A minibinder against an sn-glycerol-3-phosphate transporter

A largely nonpolar face of β-strands, bordered by loops bearing aromatic and charged side chains, asks a helical binder to cover its hydrocarbon without stranding polar groups. This site belongs to an sn-glycerol-3-phosphate transporter from Gammaproteobacteria, and the sequence shown may be one domain of it. Every structure and binding effect described here is predicted by computation, not measured.

Target: MKRSPRCYQPWLVLLLAMPFLPGSVSAELFQKGDKVHLQLGGYVHYRSSNDYEGPPLLGNIELNKKSNWLYGLSLFNNSYGDFSQYIYIGKKWELPQIYQPLQVKLTGGLLHGYTGRWKDKLAFNHNGFAPAIIPSIGLKKGRWATDLILLGDSGLLFTIGYDVIE

Starting binder: DREPQKKIFVLMASMAGVDEDEAEEEYDKLIKKVEASGPEDEDTAFLLFMLYMGEVFKEAAKKKAEEEEEEEEQ

Predicted starting complex, target first:
């Protein structure tokens, strides 16, 4: 009887853990003119099947660069009770020519957690991580913002956010 | 600039499943609620607008969930 060699990729986990190289990224991450934006949200357009009266909740922290590049982390629950995380980069476009507070965002990143529909349609699930591209449309005046986050067939999230650091 | 604001609200509401004609009525009601609250400045008016918009979307999600339960019983 021949044992096949184990296929493992622990070095991929180590590579993800090695972005903490000091002095090259973290020192330049927050610069003058950047903003730290916090968001809370819920109200997913999705059938409610549990007994809990509250909608799924999302908490988010987002670094808004002066250049309108975005870096962020979202933590949320879906209606099936799965805890999910989304770490991302993205770009924001302000569209004052259409409506002064109007902005749109497009983010791309890694989603971790259960997303059964993603597994059925896209076979890019690898060790519980899946790539995601998430658009949103929103309004911002001063430090306050509201965003409608488009989760495709999974639903919609409505958030209210505030720039806590300018 | 109510016309662009209304169009954006209707677009966002339609993404949340609110019928276009209903969204226009909800916008008109929402603006009256903001005006009746008597906000002292534009920031307060915007905060109220966001809060009332959230109420509209919450009610739309609740209504859709109720309609889906009724259809499943058929």
């Amino acid at each position: 009887m021949k044992r096949s060699p184990r296929c493992y990729q622990p070095w991929l986990v180590l590579l993800l853990a090695m972005p903490f190289l000091p002095g090259s990224v973290s020192a330049e991450l927050f610069q003058k003119g950047d903003k730290v934006h916090l968001q809370l949200g819920g109200y997913v357009h999705y059938r409610s099947s549990n007994d809990y009266e509250g909608p799924p909740l999302l908490g988010n922290i987002e670094l808004n660069k002066k250049s309108n590049w975005l870096y962020g982390l979202s933590l949320f629950n879906n209606s099936y009770g799965d805890f999910s995380q989304y770490i991302y980069i993205g770009k924001k476009w302000e569209l004052p020519q259409i409506y002064q507070p109007l902005q749109v965002k497009l983010t791309g990143g890694l989603l971790h957690g259960y997303t059964g529909r993603w597994k059925d349609k896209l076979a890019f699930n690898h060790n519980g991580f899946a790539p995601a591209i998430i658009p949103s449309i929103g309004l911002k005046k001063g430090r306050w913002a509201t965003d409608l986050i488009l989760l495709g067939d999974s639903g919609l999230l409505f958030t209210i956010g505030y720039d806590v650091i300018e | 600039d109510r016309e662009p604001q209304k169009k954006i609200f209707v677009l966002m509401a339609s993404m949340a499943g609110v019928d276009e004609d209903e969204a226009e009525e909800e916008y008109d009601k929402l603006i009256k609620k903001v005006e009746a609250s008597g906000p002292e400045d534009e920031d307060t008016a915007f905060l109220l607008f966001m809060l009332y918009m959230g109420e509209v979307f919450k009610e739309a999600a609740k209504k859709k969930a109720e309609e889906e339960e009724e259809e499943e019983e058929q």

The 74-residue binder meets the target through its first and third helices. Each round makes one or more swaps in the incumbent, the best design so far. Swapped residues are always the binder's.

Round 1 puts valine in place of Ile8, and predicted affinity is much higher. Both side chains lie against target Tyr99 and Leu102. Binder Phe46 trades target Lys140 and Trp144 for Pro101, while binder Met53 gains target Leu139 and binder Met50 loses target Ile160. The shorter branch may let the helices settle differently, though the contacts do not explain so large a gain. Val8 is carried forward.

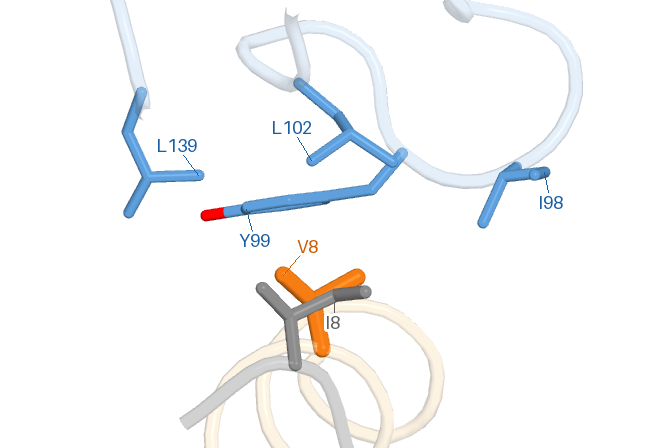
Valine in place of Ile8 near target Tyr99 and Leu102, with the old side chain gray, the new one orange and target residues blue. Dashes in these pictures mark polar contacts in a single prediction; some don't hold up in repeat predictions, and the text doesn't count them.

With serine in place of Met50, leucine for Gly54, tyrosine for Lys64 and isoleucine for Glu68, round 2 is predicted to bind much worse. No reliable pose emerges. In the incumbent, Met50 covers target Trp144, Ala145 and Thr146, which small, polar serine would probably leave exposed, but no swap can be singled out.

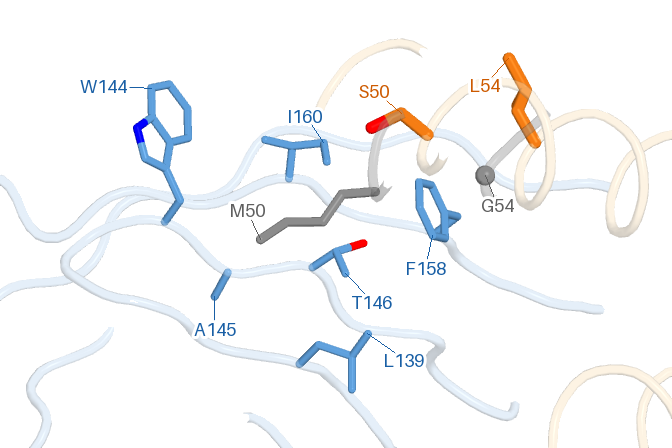
Serine for Met50 and leucine for Gly54, laid onto the incumbent's pose near target Trp144 and Phe158.

Round 3 brings tryptophan in place of both Pro4 and Lys58, asparagine for Met53 and isoleucine for Ala61; predicted affinity is far lower. Positions 4, 53, 58 and 61 had met target Tyr99, Leu139, Phe158 and Val44, respectively. The binder can no longer be placed with confidence, perhaps because of the added bulk.

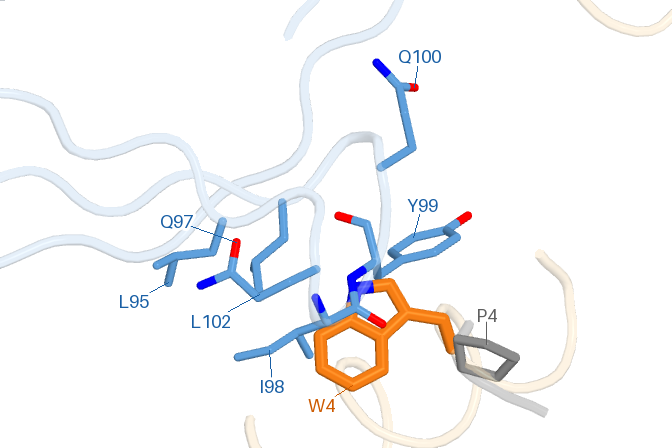
Tryptophan for Pro4, overlaid on the incumbent's pose beside target Ile98 and Tyr99.

Leucine in place of Gln5, in round 4, is predicted to bind much worse, and the pose becomes uncertain. Glutamine both rests against target Tyr99 and hydrogen-bonds to it. Leucine's side chain cannot supply that bond, which suggests that the polar contact helps position the first helix.

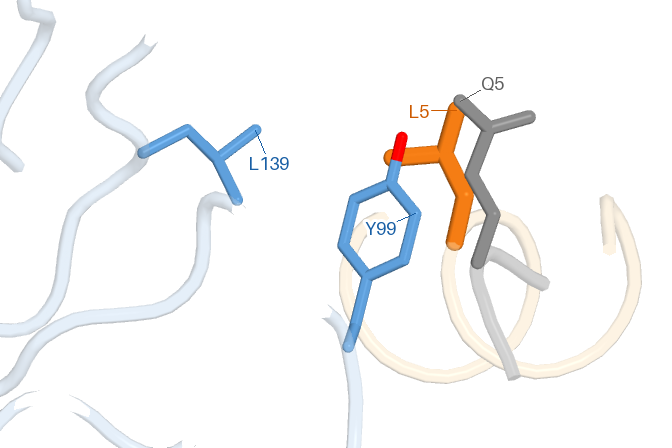
Leucine for Gln5, with target Tyr99 and Leu139.

Round 5 sets phenylalanine in place of Lys64, and predicted affinity falls sharply. Lysine had lain along target Tyr46, whereas the variant has no dependable pose. A flexible chain with a solvated tip may suit this loop better than a rigid ring.

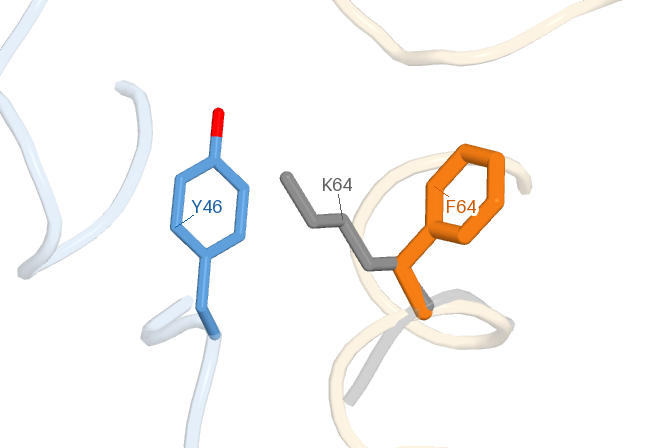
Phenylalanine for Lys64, laid onto the incumbent's pose beside target Tyr46.

Isoleucine in place of Ala65 gives round 6 a much lower predicted affinity. It touches target Tyr46 as alanine does, but binder Lys64 loses that ring. The branched side chain plausibly crowds a close approach between helix and loop.

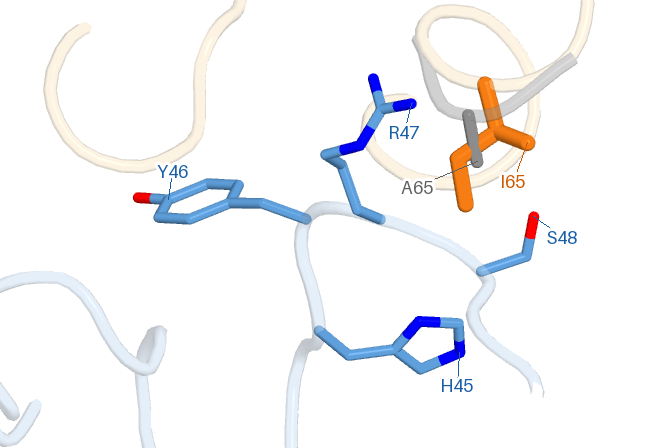
Isoleucine for Ala65 near target Tyr46 and Arg47, with the old binder laid onto the new pose.

Round 7 combines alanine in place of Val8, glutamate for Asp43, arginine for Ala61 and tyrosine for Glu68, and is predicted to bind far worse. No convincing complex results. Alanine would offer less surface to target Tyr99 and Leu102, and arginine would bring a long, charged chain to target Val44, but the effects cannot be separated.

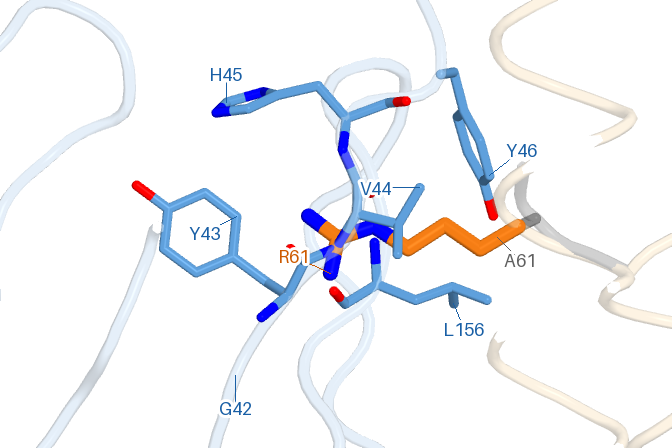
Arginine for Ala61, superposed on the incumbent's pose near target Val44 and Leu156.

In round 8, tryptophan in place of Met50 leaves predicted affinity much lower and the pose unresolved. Methionine fits against the strand running from target Trp144 to Thr146. Since tryptophan is also largely nonpolar, its size and rigidity are the likelier problem.

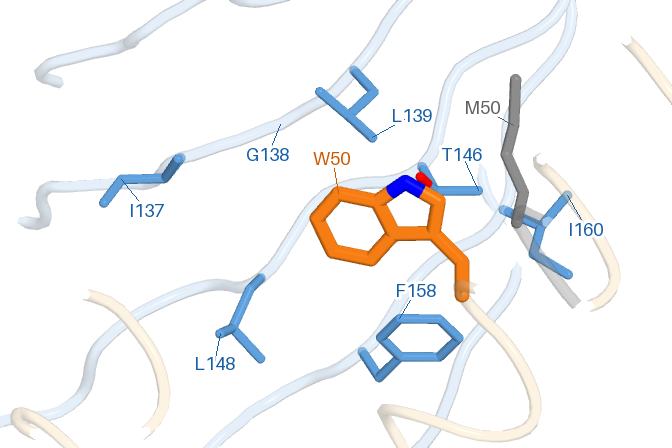
Tryptophan for Met50, with target Leu139, Thr146 and Phe158.

Round 9 has alanine in place of both Pro4 and Glu72, leucine for Phe46 and glycine for Phe57; it is predicted to bind much worse. Binder Phe46 had covered target Pro101, Leu139 and Lys141, and Phe57 had covered target Leu148 and Phe158. Removing both rings may be why no trustworthy pose remains.

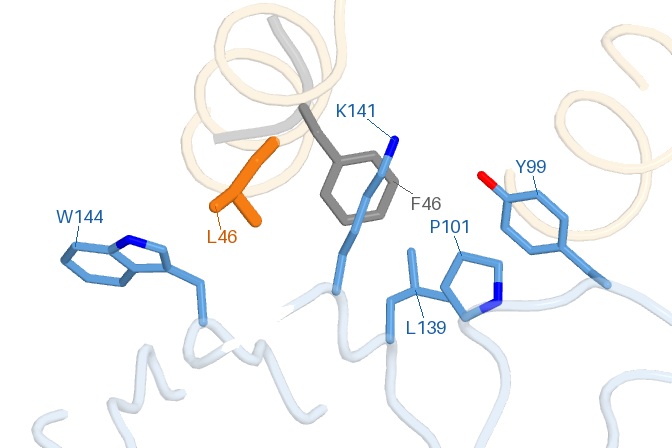
Leucine for Phe46, laid onto the incumbent's pose near target Pro101, Leu139 and Lys141.

Serine in place of Met12, in round 10, lowers predicted affinity greatly. Methionine reaches target Ile137 and Leu148, whereas serine only grazes target Ile87 and Leu110 in a different pose. The long nonpolar chain appears to anchor the first helix.

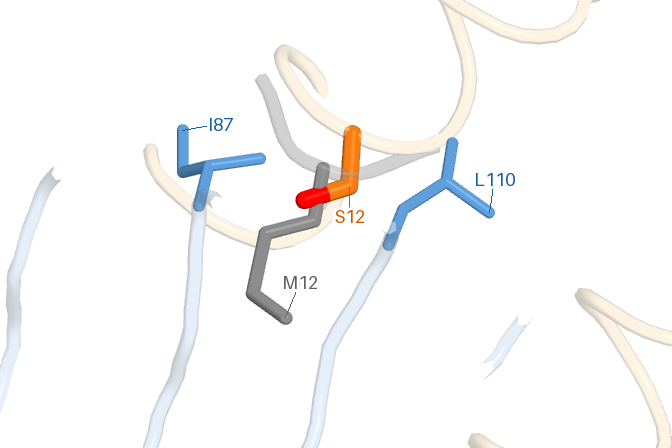
Serine for Met12 near target Ile87 and Leu110, with the old binder laid onto the new pose.

Round 11 introduces methionine in place of Leu11, isoleucine for Ala16, glutamate for Phe46 and phenylalanine for Ala61, and predicted affinity is lower. Binder Glu46 hydrogen-bonds to target Tyr99 and forms a salt bridge with target Lys141, but gives up Leu139. Phe61 spreads over target Val44, His45, Tyr46 and Leu156. Meanwhile binder Met50, Leu51 and Phe57 lose target Trp144, Ile160 and Leu148, respectively. The new contacts seem not to repay the lost packing on the strands.

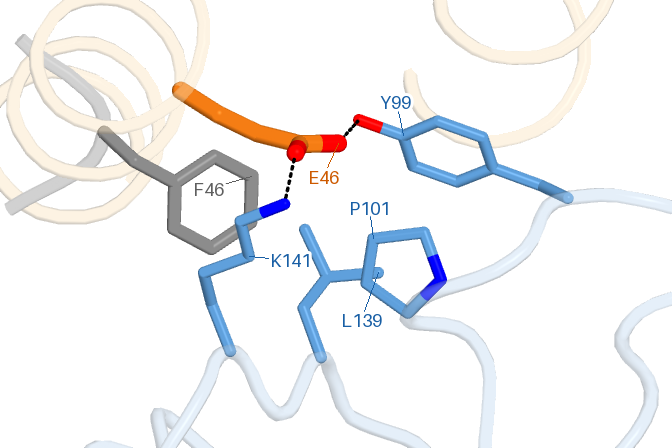
Glutamate for Phe46, with target Tyr99, Pro101, Leu139 and Lys141.

With glutamate in place of Met53, proline for both Ala61 and Lys64, and arginine for Lys62, round 12 is predicted to bind far worse. The model finds no firm placement. Glutamate puts a charge where methionine met target Leu139, and prolines interrupt helical hydrogen bonding; either could be responsible.

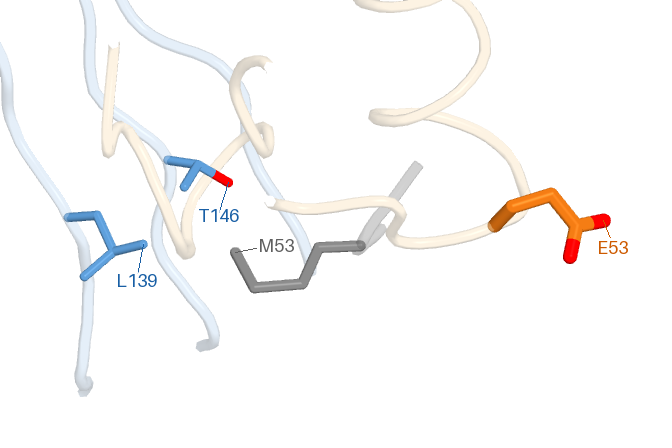
Glutamate for Met53, overlaid on the incumbent's pose near target Leu139 and Thr146.

Round 13 tries alanine in place of Leu11, glutamate for Met50, arginine for Lys64 and lysine for Ala65. Predicted affinity is much lower, and the pose is in doubt. Burying a carboxylate against target Trp144 and Ala145 should be costly, and lysine may crowd target Tyr46, though neither swap is isolated.

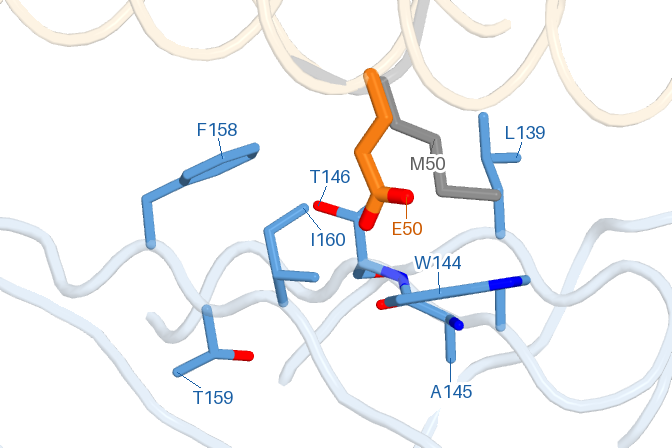
Glutamate for Met50, laid onto the incumbent's pose among target Trp144, Ala145 and Thr146.

Tyrosine in place of Glu68, in round 14, is predicted to bind better. Glutamate scarcely reaches target Tyr46, while tyrosine lies against both Tyr46 and Arg47, and binder Ala61 gains target Leu156. An aromatic ring is a natural partner for another ring and for arginine's flat, charged end. The loss in round 7 therefore probably involved the accompanying swaps. Tyr68 joins Val8 in the incumbent.

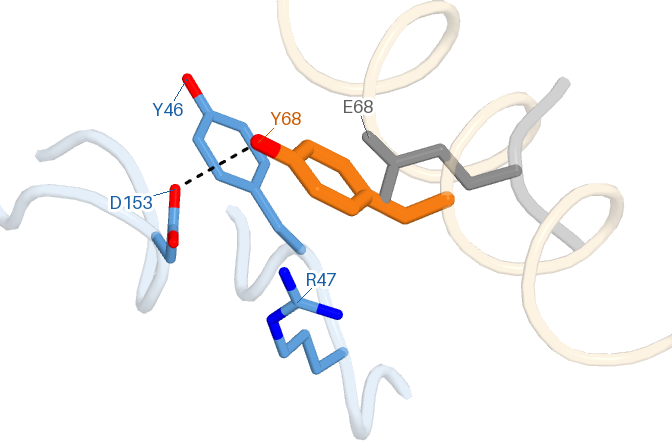
Tyrosine for Glu68, with target Tyr46, Arg47 and Asp153.

Round 15 places alanine at Pro4, glycine at Ala61, glutamine at Lys64 and glutamate at Ala65, and predicted affinity drops steeply. Ala4 still meets target Tyr99, and Gln64 hydrogen-bonds to target His45. However, Gly61 only brushes target Val44, and positions 64, 65 and 68 all lose their packing against target Tyr46. This end of the helix appears to have loosened its hold on the loop.

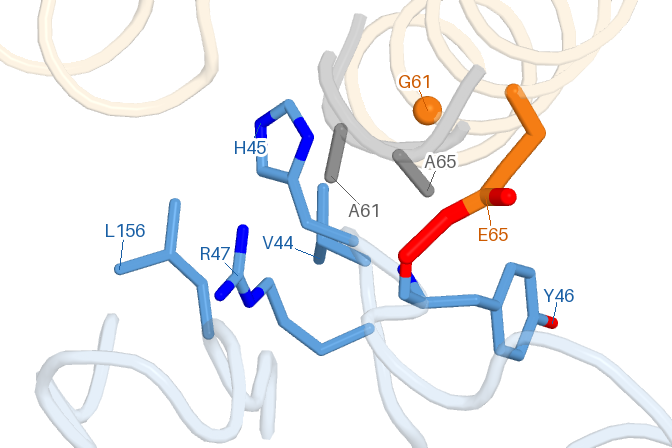
Glutamate for Ala65 and glycine for Ala61, near target Val44, His45 and Tyr46.

Methionine in place of Ile31 leaves predicted affinity essentially unchanged in round 16. Neither side chain, on the second helix, makes lasting contact with the target. The incumbent stays.

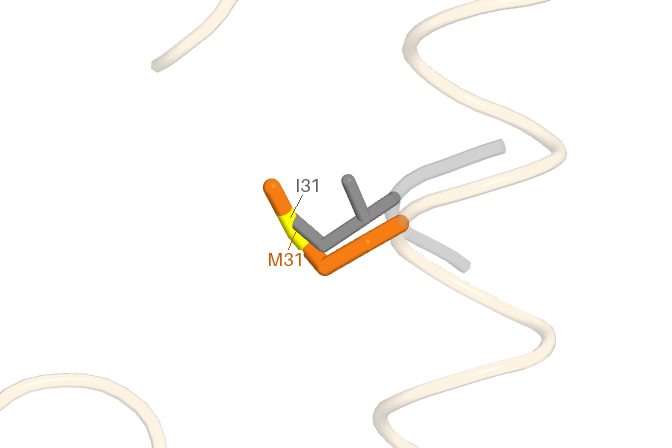
Methionine for Ile31, with no target residue close enough to draw.

Round 17, with alanine in place of Lys58, is predicted to bind about as well as the incumbent. Both residues only skim target Val44, and binder Lys62 loses its contact there at no evident cost. The swap is not adopted.

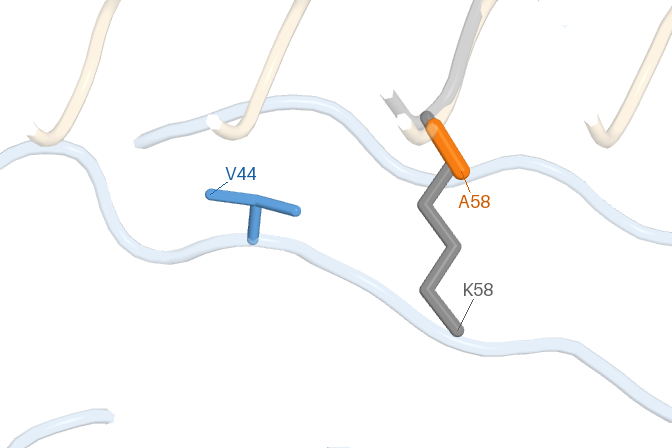
Alanine for Lys58, beside target Val44.

In round 18, valine in place of Met12 is predicted to bind much worse. It still touches target Ile137 and Leu148, but binder Phe57 loses target Phe158. Together with the serine result, this suggests that position 12 needs length as well as nonpolar character.

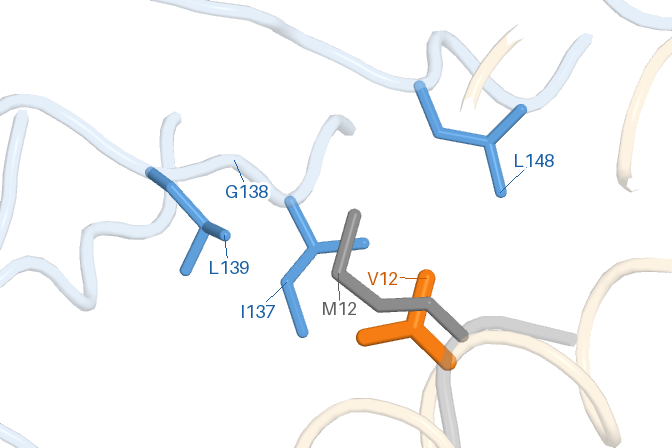
Valine for Met12, with target Ile137, Leu139 and Leu148.

Round 19 puts lysine in place of both Met15 and Gly17, isoleucine for Met50 and alanine for Lys58; predicted affinity is higher. Where glycine had no steady contact, Lys17 lies against target Tyr46 and forms a salt bridge with target Asp153. Lys15 keeps target Leu150 but loses Ile137. Ile50 holds target Ala145 and Thr146 and trades Leu139 and Trp144 for Ile160, while binder Phe46 regains target Lys140 and Trp144. Ala58 alone made little difference, so the salt bridge and repacking are plausible contributors, with their shares unknown. All four swaps are kept.

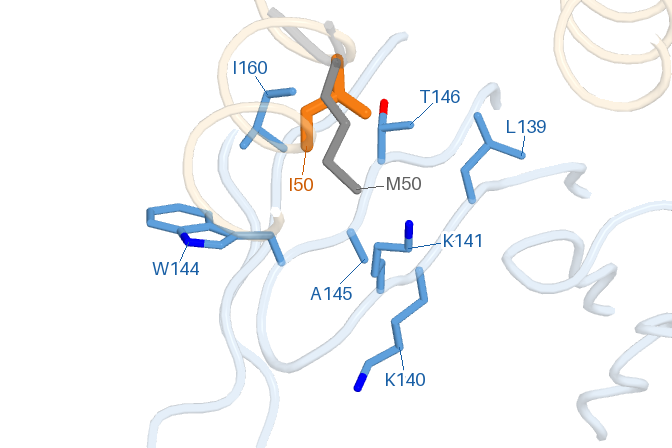
Isoleucine for Met50, with target Trp144, Ala145, Thr146 and Ile160.

The best design overall carries Val8, Lys15, Lys17, Ile50, Ala58 and Tyr68. It is predicted to bind far better than the starting binder, with a confidently modelled interface.

Final binder: DREPQKKVFVLMASKAKVDEDEAEEEYDKLIKKVEASGPEDEDTAFLLFILYMGEVFAEAAKKKAEEYEEEEEQ

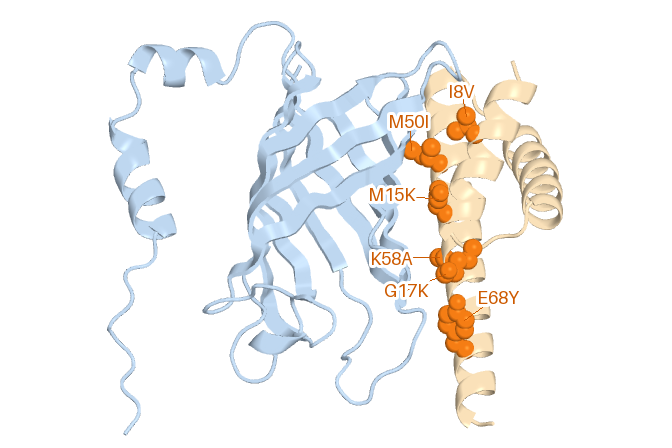
The final complex, with the target pale blue, the binder pale orange and side chains that differ from the start as orange spheres.

The predictions favor closely fitted nonpolar side chains over the target's strands. On the binder's first helix, that means valine at 8 and a long methionine at 12 against target Ile137 and Leu148, with Gln5 hydrogen-bonding to target Tyr99. On the third, it means a medium-sized hydrophobic residue at 50 and, on evidence from combined swaps only, phenylalanines at 46 and 57.

Around target Tyr46, they favor lysine at binder position 64, alanine at 65 and tyrosine at 68, and more tentatively alanine at 61 and a lysine at 17 that reaches target Asp153. They weigh against shortening Met12, removing the polar group of Gln5 and adding bulky side chains at 50, 64 or 65, and less certainly against acidic residues at 46, 50 or 53.